Engineer: The target is Replication factor A protein 3 from Scheffersomyces.

Target sequence: MNAMSIRVDATRLQQFQGKVVRVMGRCELFNTNDMRGKLESNGPIPIKSPSQILEAGKNYEIIGRIGSGDDLTVQVYTMTELSDDFNLEVAKKLVDFVHKVPELFYTT

Starting minibinder: DKKVKKIIKIAYKAAKEIFKKNGEDDEEVPIYLLFLAIMIRYIARMAQEDDDDDDDEEKFIKILIKLIKAMGDVDPDDLKYMFKILFRR

Folding the sequences together gives this model.
Amino acid sequence: MNAMSIRVDATRLQQFQGKVVRVMGRCELFNTNDMRGKLESNGPIPIKSPSQILEAGKNYEIIGRIGSGDDLTVQVYTMTELSDDFNLEVAKKLVDFVHKVPELFYTT
Amino acid sequence: DKKVKKIIKIAYKAAKEIFKKNGEDDEEVPIYLLFLAIMIRYIARMAQEDDDDDDDEEKFIKILIKLIKAMGDVDPDDLKYMFKILFRR
């Protein structure tokens, strides 16, 4: 495992600020006027998606960069729609699980 | 490969003891062992590519024990779902 595929949720945004991360969550809102929205992933995650529209109520896996300074907005690089019955509670447990063994699941 | 076989054997014994300690049924132990076997192959690939000092075996065993303990904190159905997420594609 040589690529950084750091899985995070809302509680880990500050810790991995400035880094490329992977997030799974439900889009709670998305404004097409400014291409910004919010994912729910064990808490709210502000997102900006300059080229791709997310639909409120849909589940997504995104890869993006967490902002710098006071801005923890994740700029979306890629996204994949997850099924409507995707189990986000287990996805939360997966985030907790991989961070128990960081040596295996990501390198710093 | 002798080192890999030795590590797998140690991991298998440790996993059986930890999974039993955490109150898992004998019928559920094979599910945990299957997922552990998948992860051991991944970890063994890491160990071969990381040509470090003479403490590599201890480092590898340490990671494996962390993994086994973390797996033991998760229900088998959740673990199965998590592996589908991790190895999706």

Analyst: Every structure and outcome here comes from computation, with nothing measured in an assay.

Engineer: What does M46K/L67K do to the starting binder?

Analyst: Predicted binding is much weaker. Both original side chains rest against target L104. In a shifted pose, K67 pairs with target E103 and touches V101, while K46 only grazes M4. A salt bridge seems a poor substitute for covering that leucine.

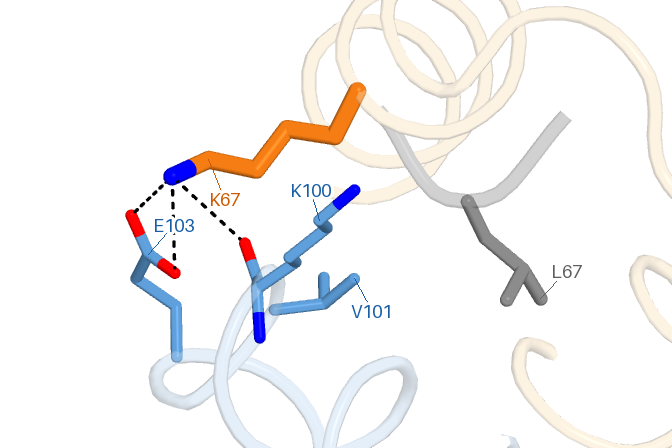
Binder L67K near target K100, V101 and E103, with the old binder overlaid on the new pose, the old side chain gray, the new orange and target residues blue. Dashes in these pictures mark polar contacts in a single prediction; the discussion ignores those that don't recur across predictions.

Engineer: And Y42N/R45D/L67Q/Y81L?

Analyst: A large predicted loss. The swaps remove the tyrosine hydrogen bonds to the target backbone at M1 and N87, and make the leucine beside target L104 polar. The mutant has no reliable pose, so the cause stays open.

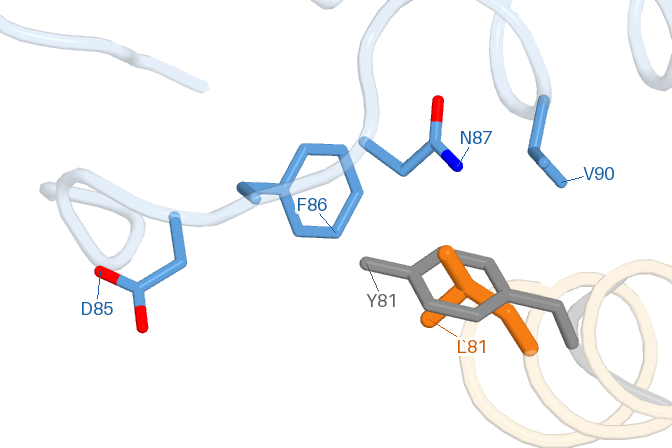
Binder Y81L near target F86, N87 and V90.

Engineer: What about Y42H/M46Y/L67R/R88N?

Analyst: The predicted effect is strongly negative, again without a dependable pose. Binder M46 and L67, both neighbors of target L104, are replaced. Every mutant with a polar residue at 67 fares badly, though always alongside other swaps.

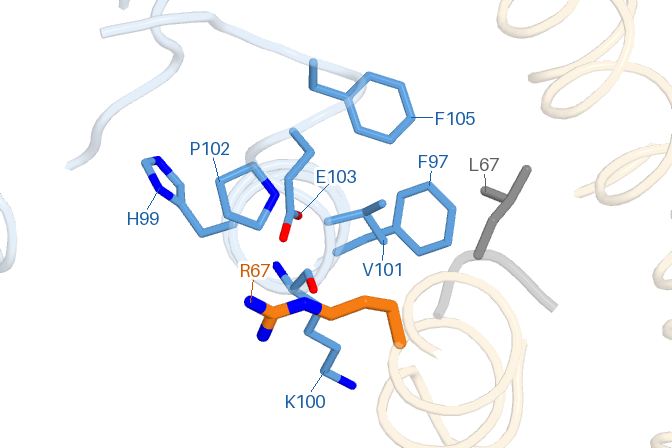
Binder L67R, overlaid on the earlier pose, near target F97, V101 and E103.

Engineer: How does I63A/D78P fare?

Analyst: Predicted affinity is far lower, and the placement is uncertain. Alanine shortens a side chain that lies against target E103. Proline removes the salt bridge to target K93 and may also disturb the binder's fourth helix.

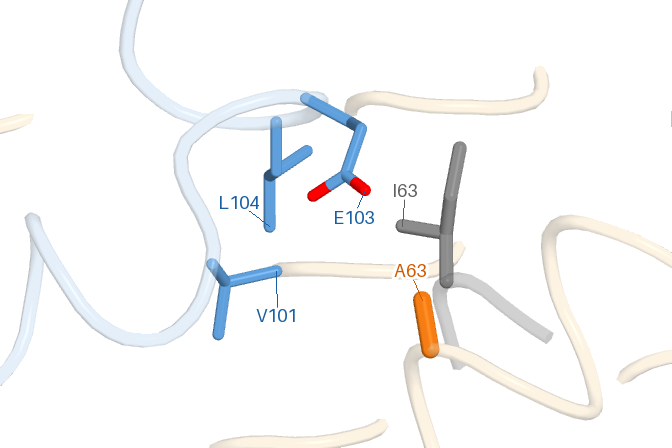
Binder I63A, overlaid on the earlier pose, near target V101, E103 and L104.

Engineer: Next is D78N/I85V.

Analyst: Predicted binding is weaker. Binder N78 loses the salt bridge to target K93. Binder I85 spans target M24, F86 and L94, whereas valine keeps only L94, perhaps underfilling that hydrophobic patch.

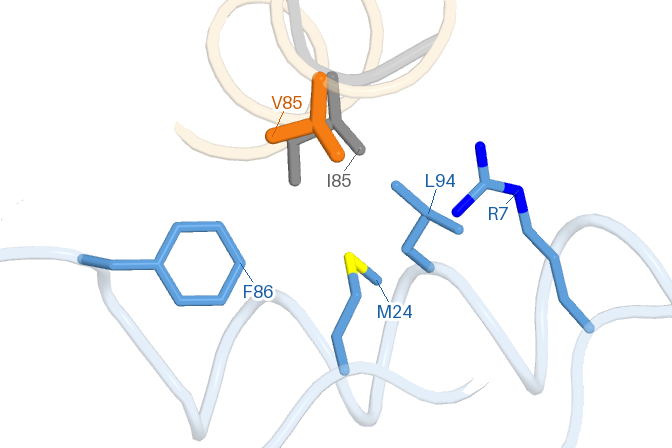
Binder I85V near target M24, F86 and L94.

Engineer: What happens with I7L/I38L/V74Y/R89Q?

Analyst: A predicted gain, making this the incumbent, the design later swaps build on. Binder V74, in a loop, only brushes target F97. Tyrosine lies against K93, F97 and K100, and hydrogen-bonds to D96 and the F97 backbone. Binder L38 newly reaches target F97 and F105, while positions 7 and 89 stay off the interface. Elsewhere, binder R45 gains a hydrogen bond to the target's E103 backbone. Better coverage of the aromatic rings may help, but no swap is isolated.

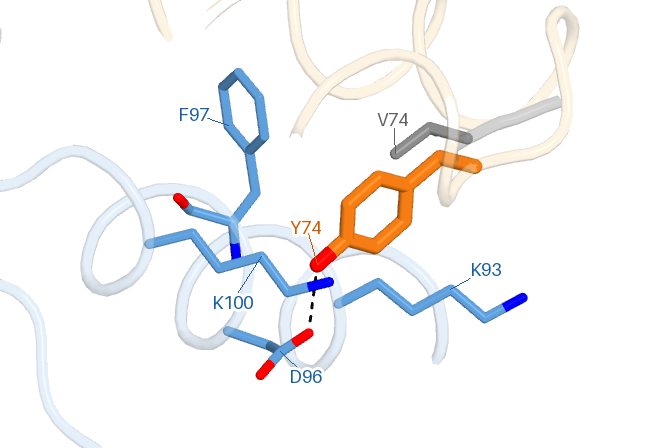
Binder V74Y near target K93, D96, F97 and K100.

Engineer: From there, M39Y/D78E/Y81L/M82I?

Analyst: The predicted effect is negative. Binder E78 and I82 keep their predecessors' contacts, and Y39 makes no lasting one. Binder L81 retains target V90 but loses the hydrogen bond to the N87 backbone, a possible cost of dropping the hydroxyl.

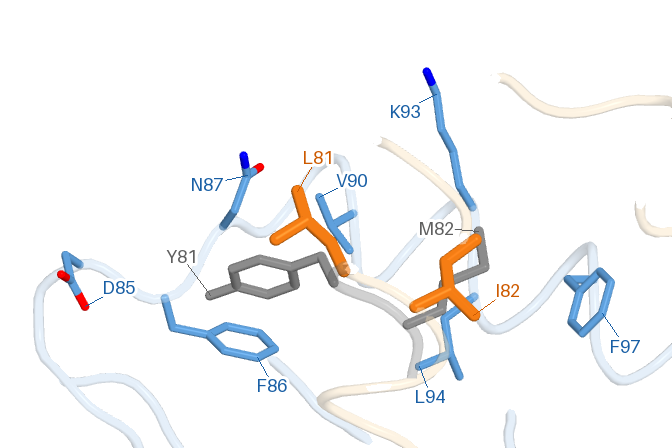
Binder M82I and Y81L near target N87, V90, L94 and F97.

Engineer: And L38F/R41L?

Analyst: Predicted affinity is lower. Binder F38 keeps target F105 but trades F97 for L104, and L41 picks up M1. The rigid ring may fit beside F97 less well than leucine.

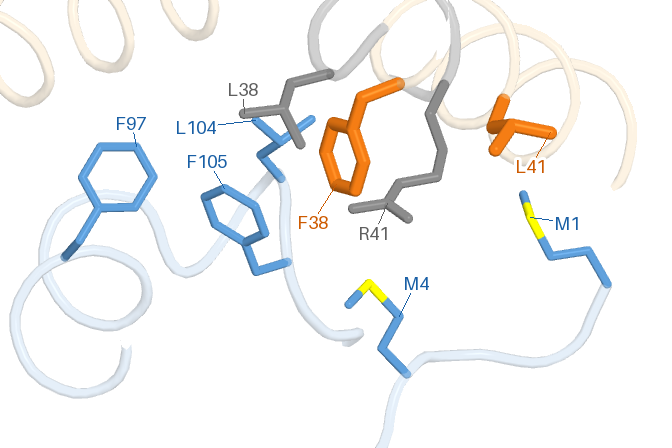
Binder L38F and R41L near target M1, F97, L104 and F105.

Engineer: What comes of R41V/Y42F/A70F/I85D?

Analyst: Much weaker predicted binding. Binder F70 adds target V101, but F42 leaves E103 and L104, and V41 stays peripheral. Binder D85 scarcely meets target M24, F86 and L94, where a charge is probably unwelcome.

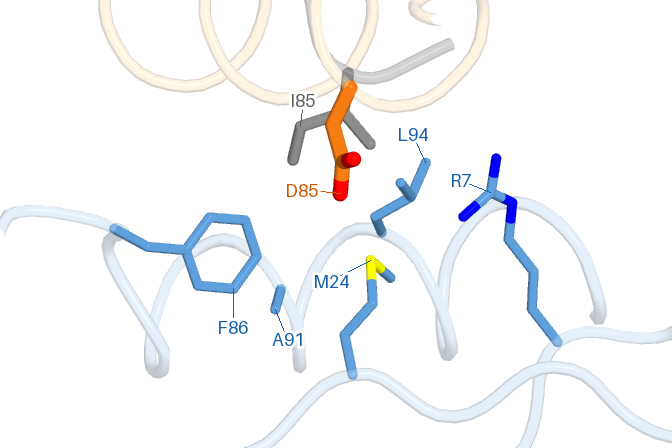
Binder I85D near target M24, F86 and L94.

Engineer: How about R45G/A70I/Y74W/D78H?

Analyst: The predicted loss is large. Binder I70 keeps alanine's neighbors, but G45 cannot reproduce arginine's hydrogen bonds to the target backbone at E103 and L104. Binder W74 loses tyrosine's hydrogen bonds, and H78 the salt bridge to target K93. These missing polar contacts may add up.

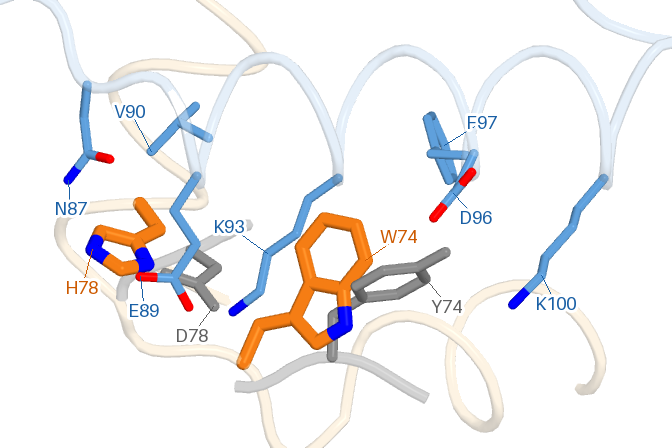
Binder Y74W and D78H near target K93, D96 and F97.

Engineer: What does I63T/D78N do?

Analyst: Predicted binding is about unchanged, so the incumbent stays. Binder T63 keeps target L104 but releases E103, and N78 touches K93 without a salt bridge. That bridge looks dispensable here, unless new contacts, such as binder Q89's hydrogen bond to target E61, compensate.

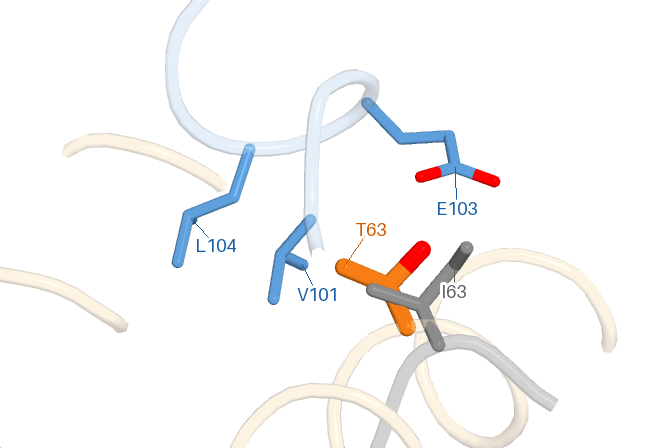
Binder I63T near target V101, E103 and L104.

Engineer: And A70S/D73T?

Analyst: A predicted loss. Binder S70 still meets target F97 and K100, but brings a hydroxyl to a largely nonpolar spot. Binder T73 gives up the salt bridge to K100. Either could be responsible.

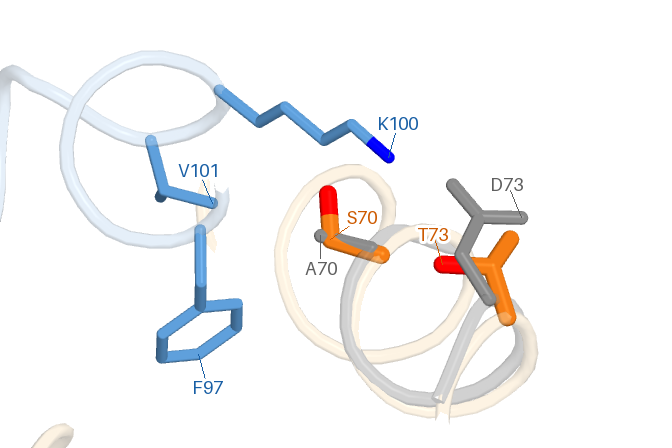
Binder A70S and D73T near target F97 and K100.

Engineer: What about Y42R/R45Y?

Analyst: Predicted affinity drops. Binder R42 touches target M4 and L104 but does not take over the backbone hydrogen bonds of R45, and Y45 makes no stable contact. The arginine's position seems to matter.

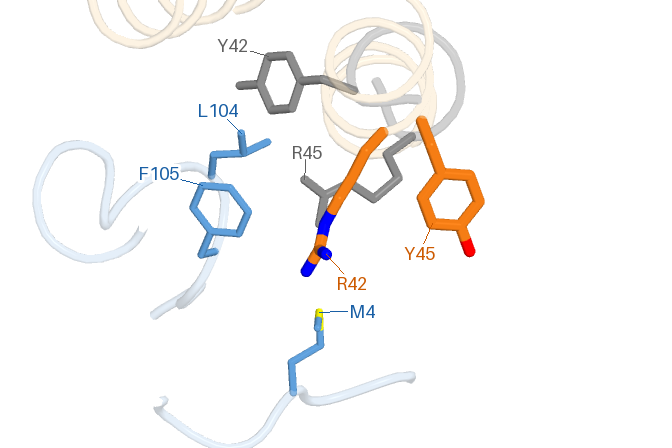
Binder Y42R and R45Y near target M4 and L104, with the old binder overlaid on the new pose.

Engineer: Then R41T/R45I?

Analyst: The predicted effect is negative. Binder position 41 remains marginal, while isoleucine at 45 cannot donate arginine's hydrogen bonds to the end of the target helix. Binder L38 also leaves target F97 and F105, so the loss may be shared.

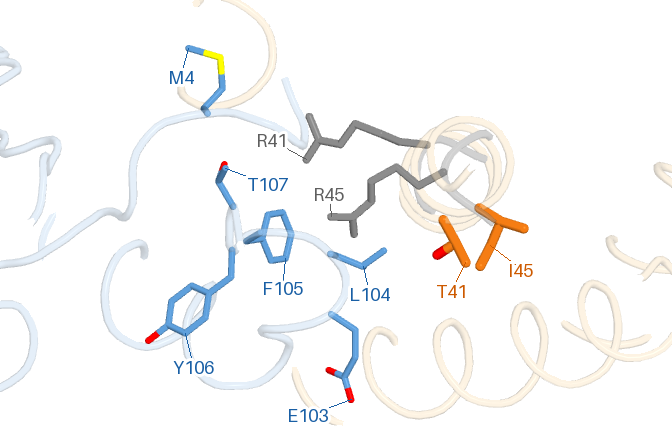
Binder R45I and R41T near target E103, L104 and F105.

Engineer: How does L38M/L86F compare?

Analyst: It is predicted to bind more weakly. Binder M38 exchanges target F97 for L104, as phenylalanine does there. Binder F86 keeps target F105 but loses L94. Leucine's branched shape may suit both sites better.

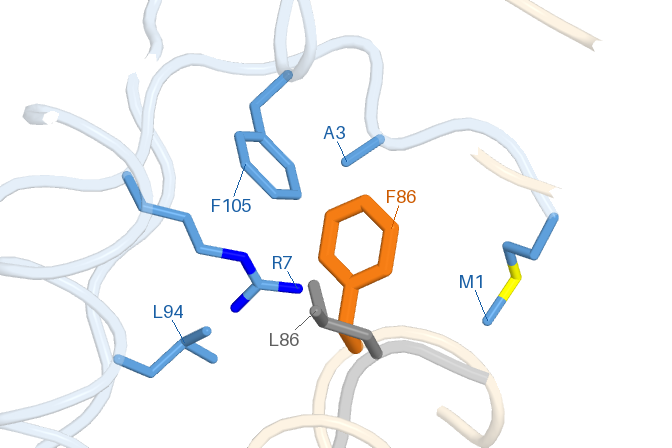
Binder L86F near target L94 and F105.

Engineer: What about L33R/I63M?

Analyst: Predicted affinity is higher, and this becomes the incumbent. Binder M63 keeps isoleucine's contacts with target E103 and L104 and extends to V101, plausibly through its longer, flexible chain. Binder position 33 stays away from the target, though an indirect contribution is possible.

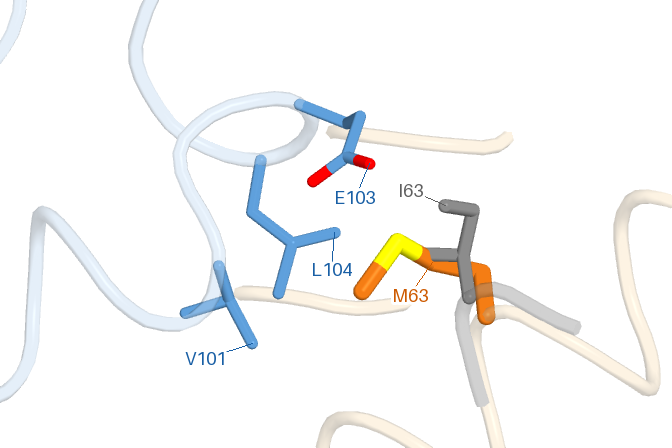
Binder I63M near target V101, E103 and L104.

Engineer: On that background, E24V/A70L?

Analyst: Predicted binding weakens. Binder position 24 remains outside the interface. Binder L70 adds target V101 to F97 and K100, but binder M63 loses V101, L67 loses F97, and D73 loses its K100 salt bridge. The extra bulk may displace its neighbors.

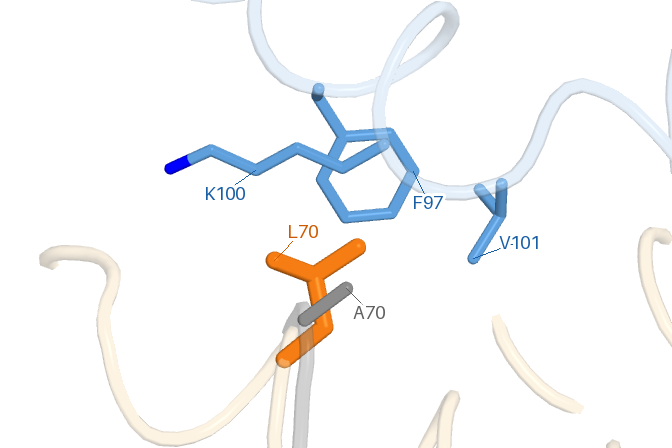
Binder A70L near target F97, K100 and V101.

Engineer: And R41E/Y42D/R45F/A70W?

Analyst: The predicted effect is heavily negative. Binder E41 and F45 make no lasting contact, so the R45 hydrogen bonds vanish, and D42 only skims target L104. Binder W70 loses target F97, and L38 loses its hydrophobic partners. No single cause can be separated.

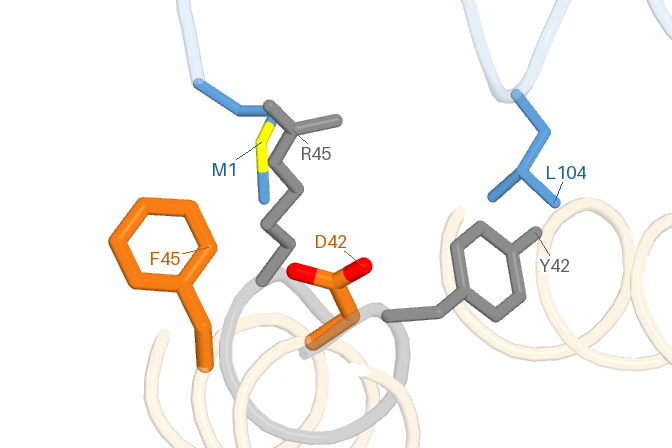
Binder R45F and Y42D near target M1 and L104, with the old binder overlaid on the new pose.

Engineer: What does A70E/D78H/I85Y/F87M give?

Analyst: Far lower predicted affinity. Binder E70 puts a charge beside target F97, and the salt bridges from binder 73 and 78 disappear. Binder Y85 hydrogen-bonds to the target's N87 backbone but leaves A91 and L94, suggesting a poorer fit. Binder position 87 stays out of contact.

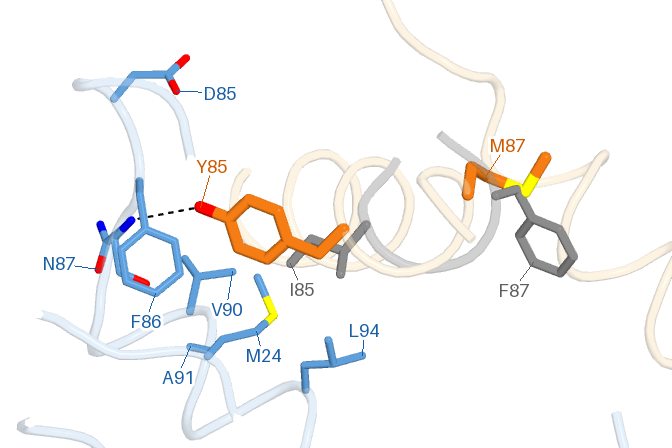
Binder I85Y and F87M near target M24, N87, A91 and L94.

Engineer: Which design is best overall?

Analyst: The one carrying I7L/I38L/V74Y/R89Q and L33R/I63M. Its predicted binding is much stronger than the start's, with a confidently modelled interface.

Final sequence: DKKVKKLIKIAYKAAKEIFKKNGEDDEEVPIYRLFLALMIRYIARMAQEDDDDDDDEEKFIKMLIKLIKAMGDYDPDDLKYMFKILFRQ

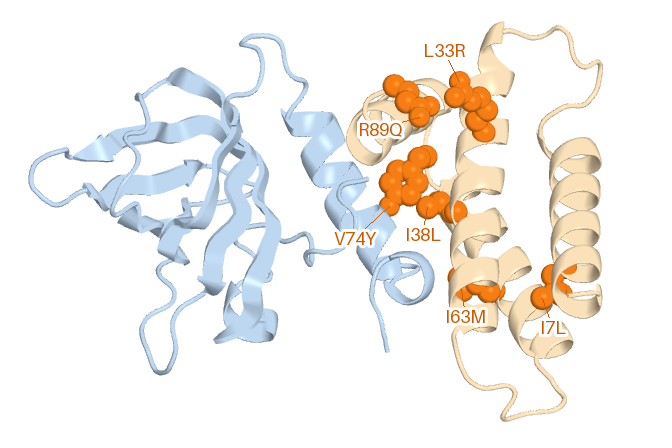
The final complex, with the target pale blue, the binder pale orange and side chains changed from the start as orange spheres.

Engineer: What does this target want from a binder?

Analyst: The predictions favor well-fitted nonpolar cover for target L94, F97, V101, L104 and F105: binder leucines at 38, 67 and 86, and methionines at 63, 71 and 82. They also favor binder I85 against target M24 and F86, and a small alanine at 70.

Around that core, they favor binder R45, Y74 and Y81 hydrogen-bonding to the target backbone, and D73 paired with target K100. The bridge from binder D78 to target K93 looks less essential.

Since every mutant combines swaps, these preferences are inferences. They argue against polar residues at binder 67, bulk or polarity at 70, a smaller, charged or aromatic residue at 85, and giving up the arginine at 45.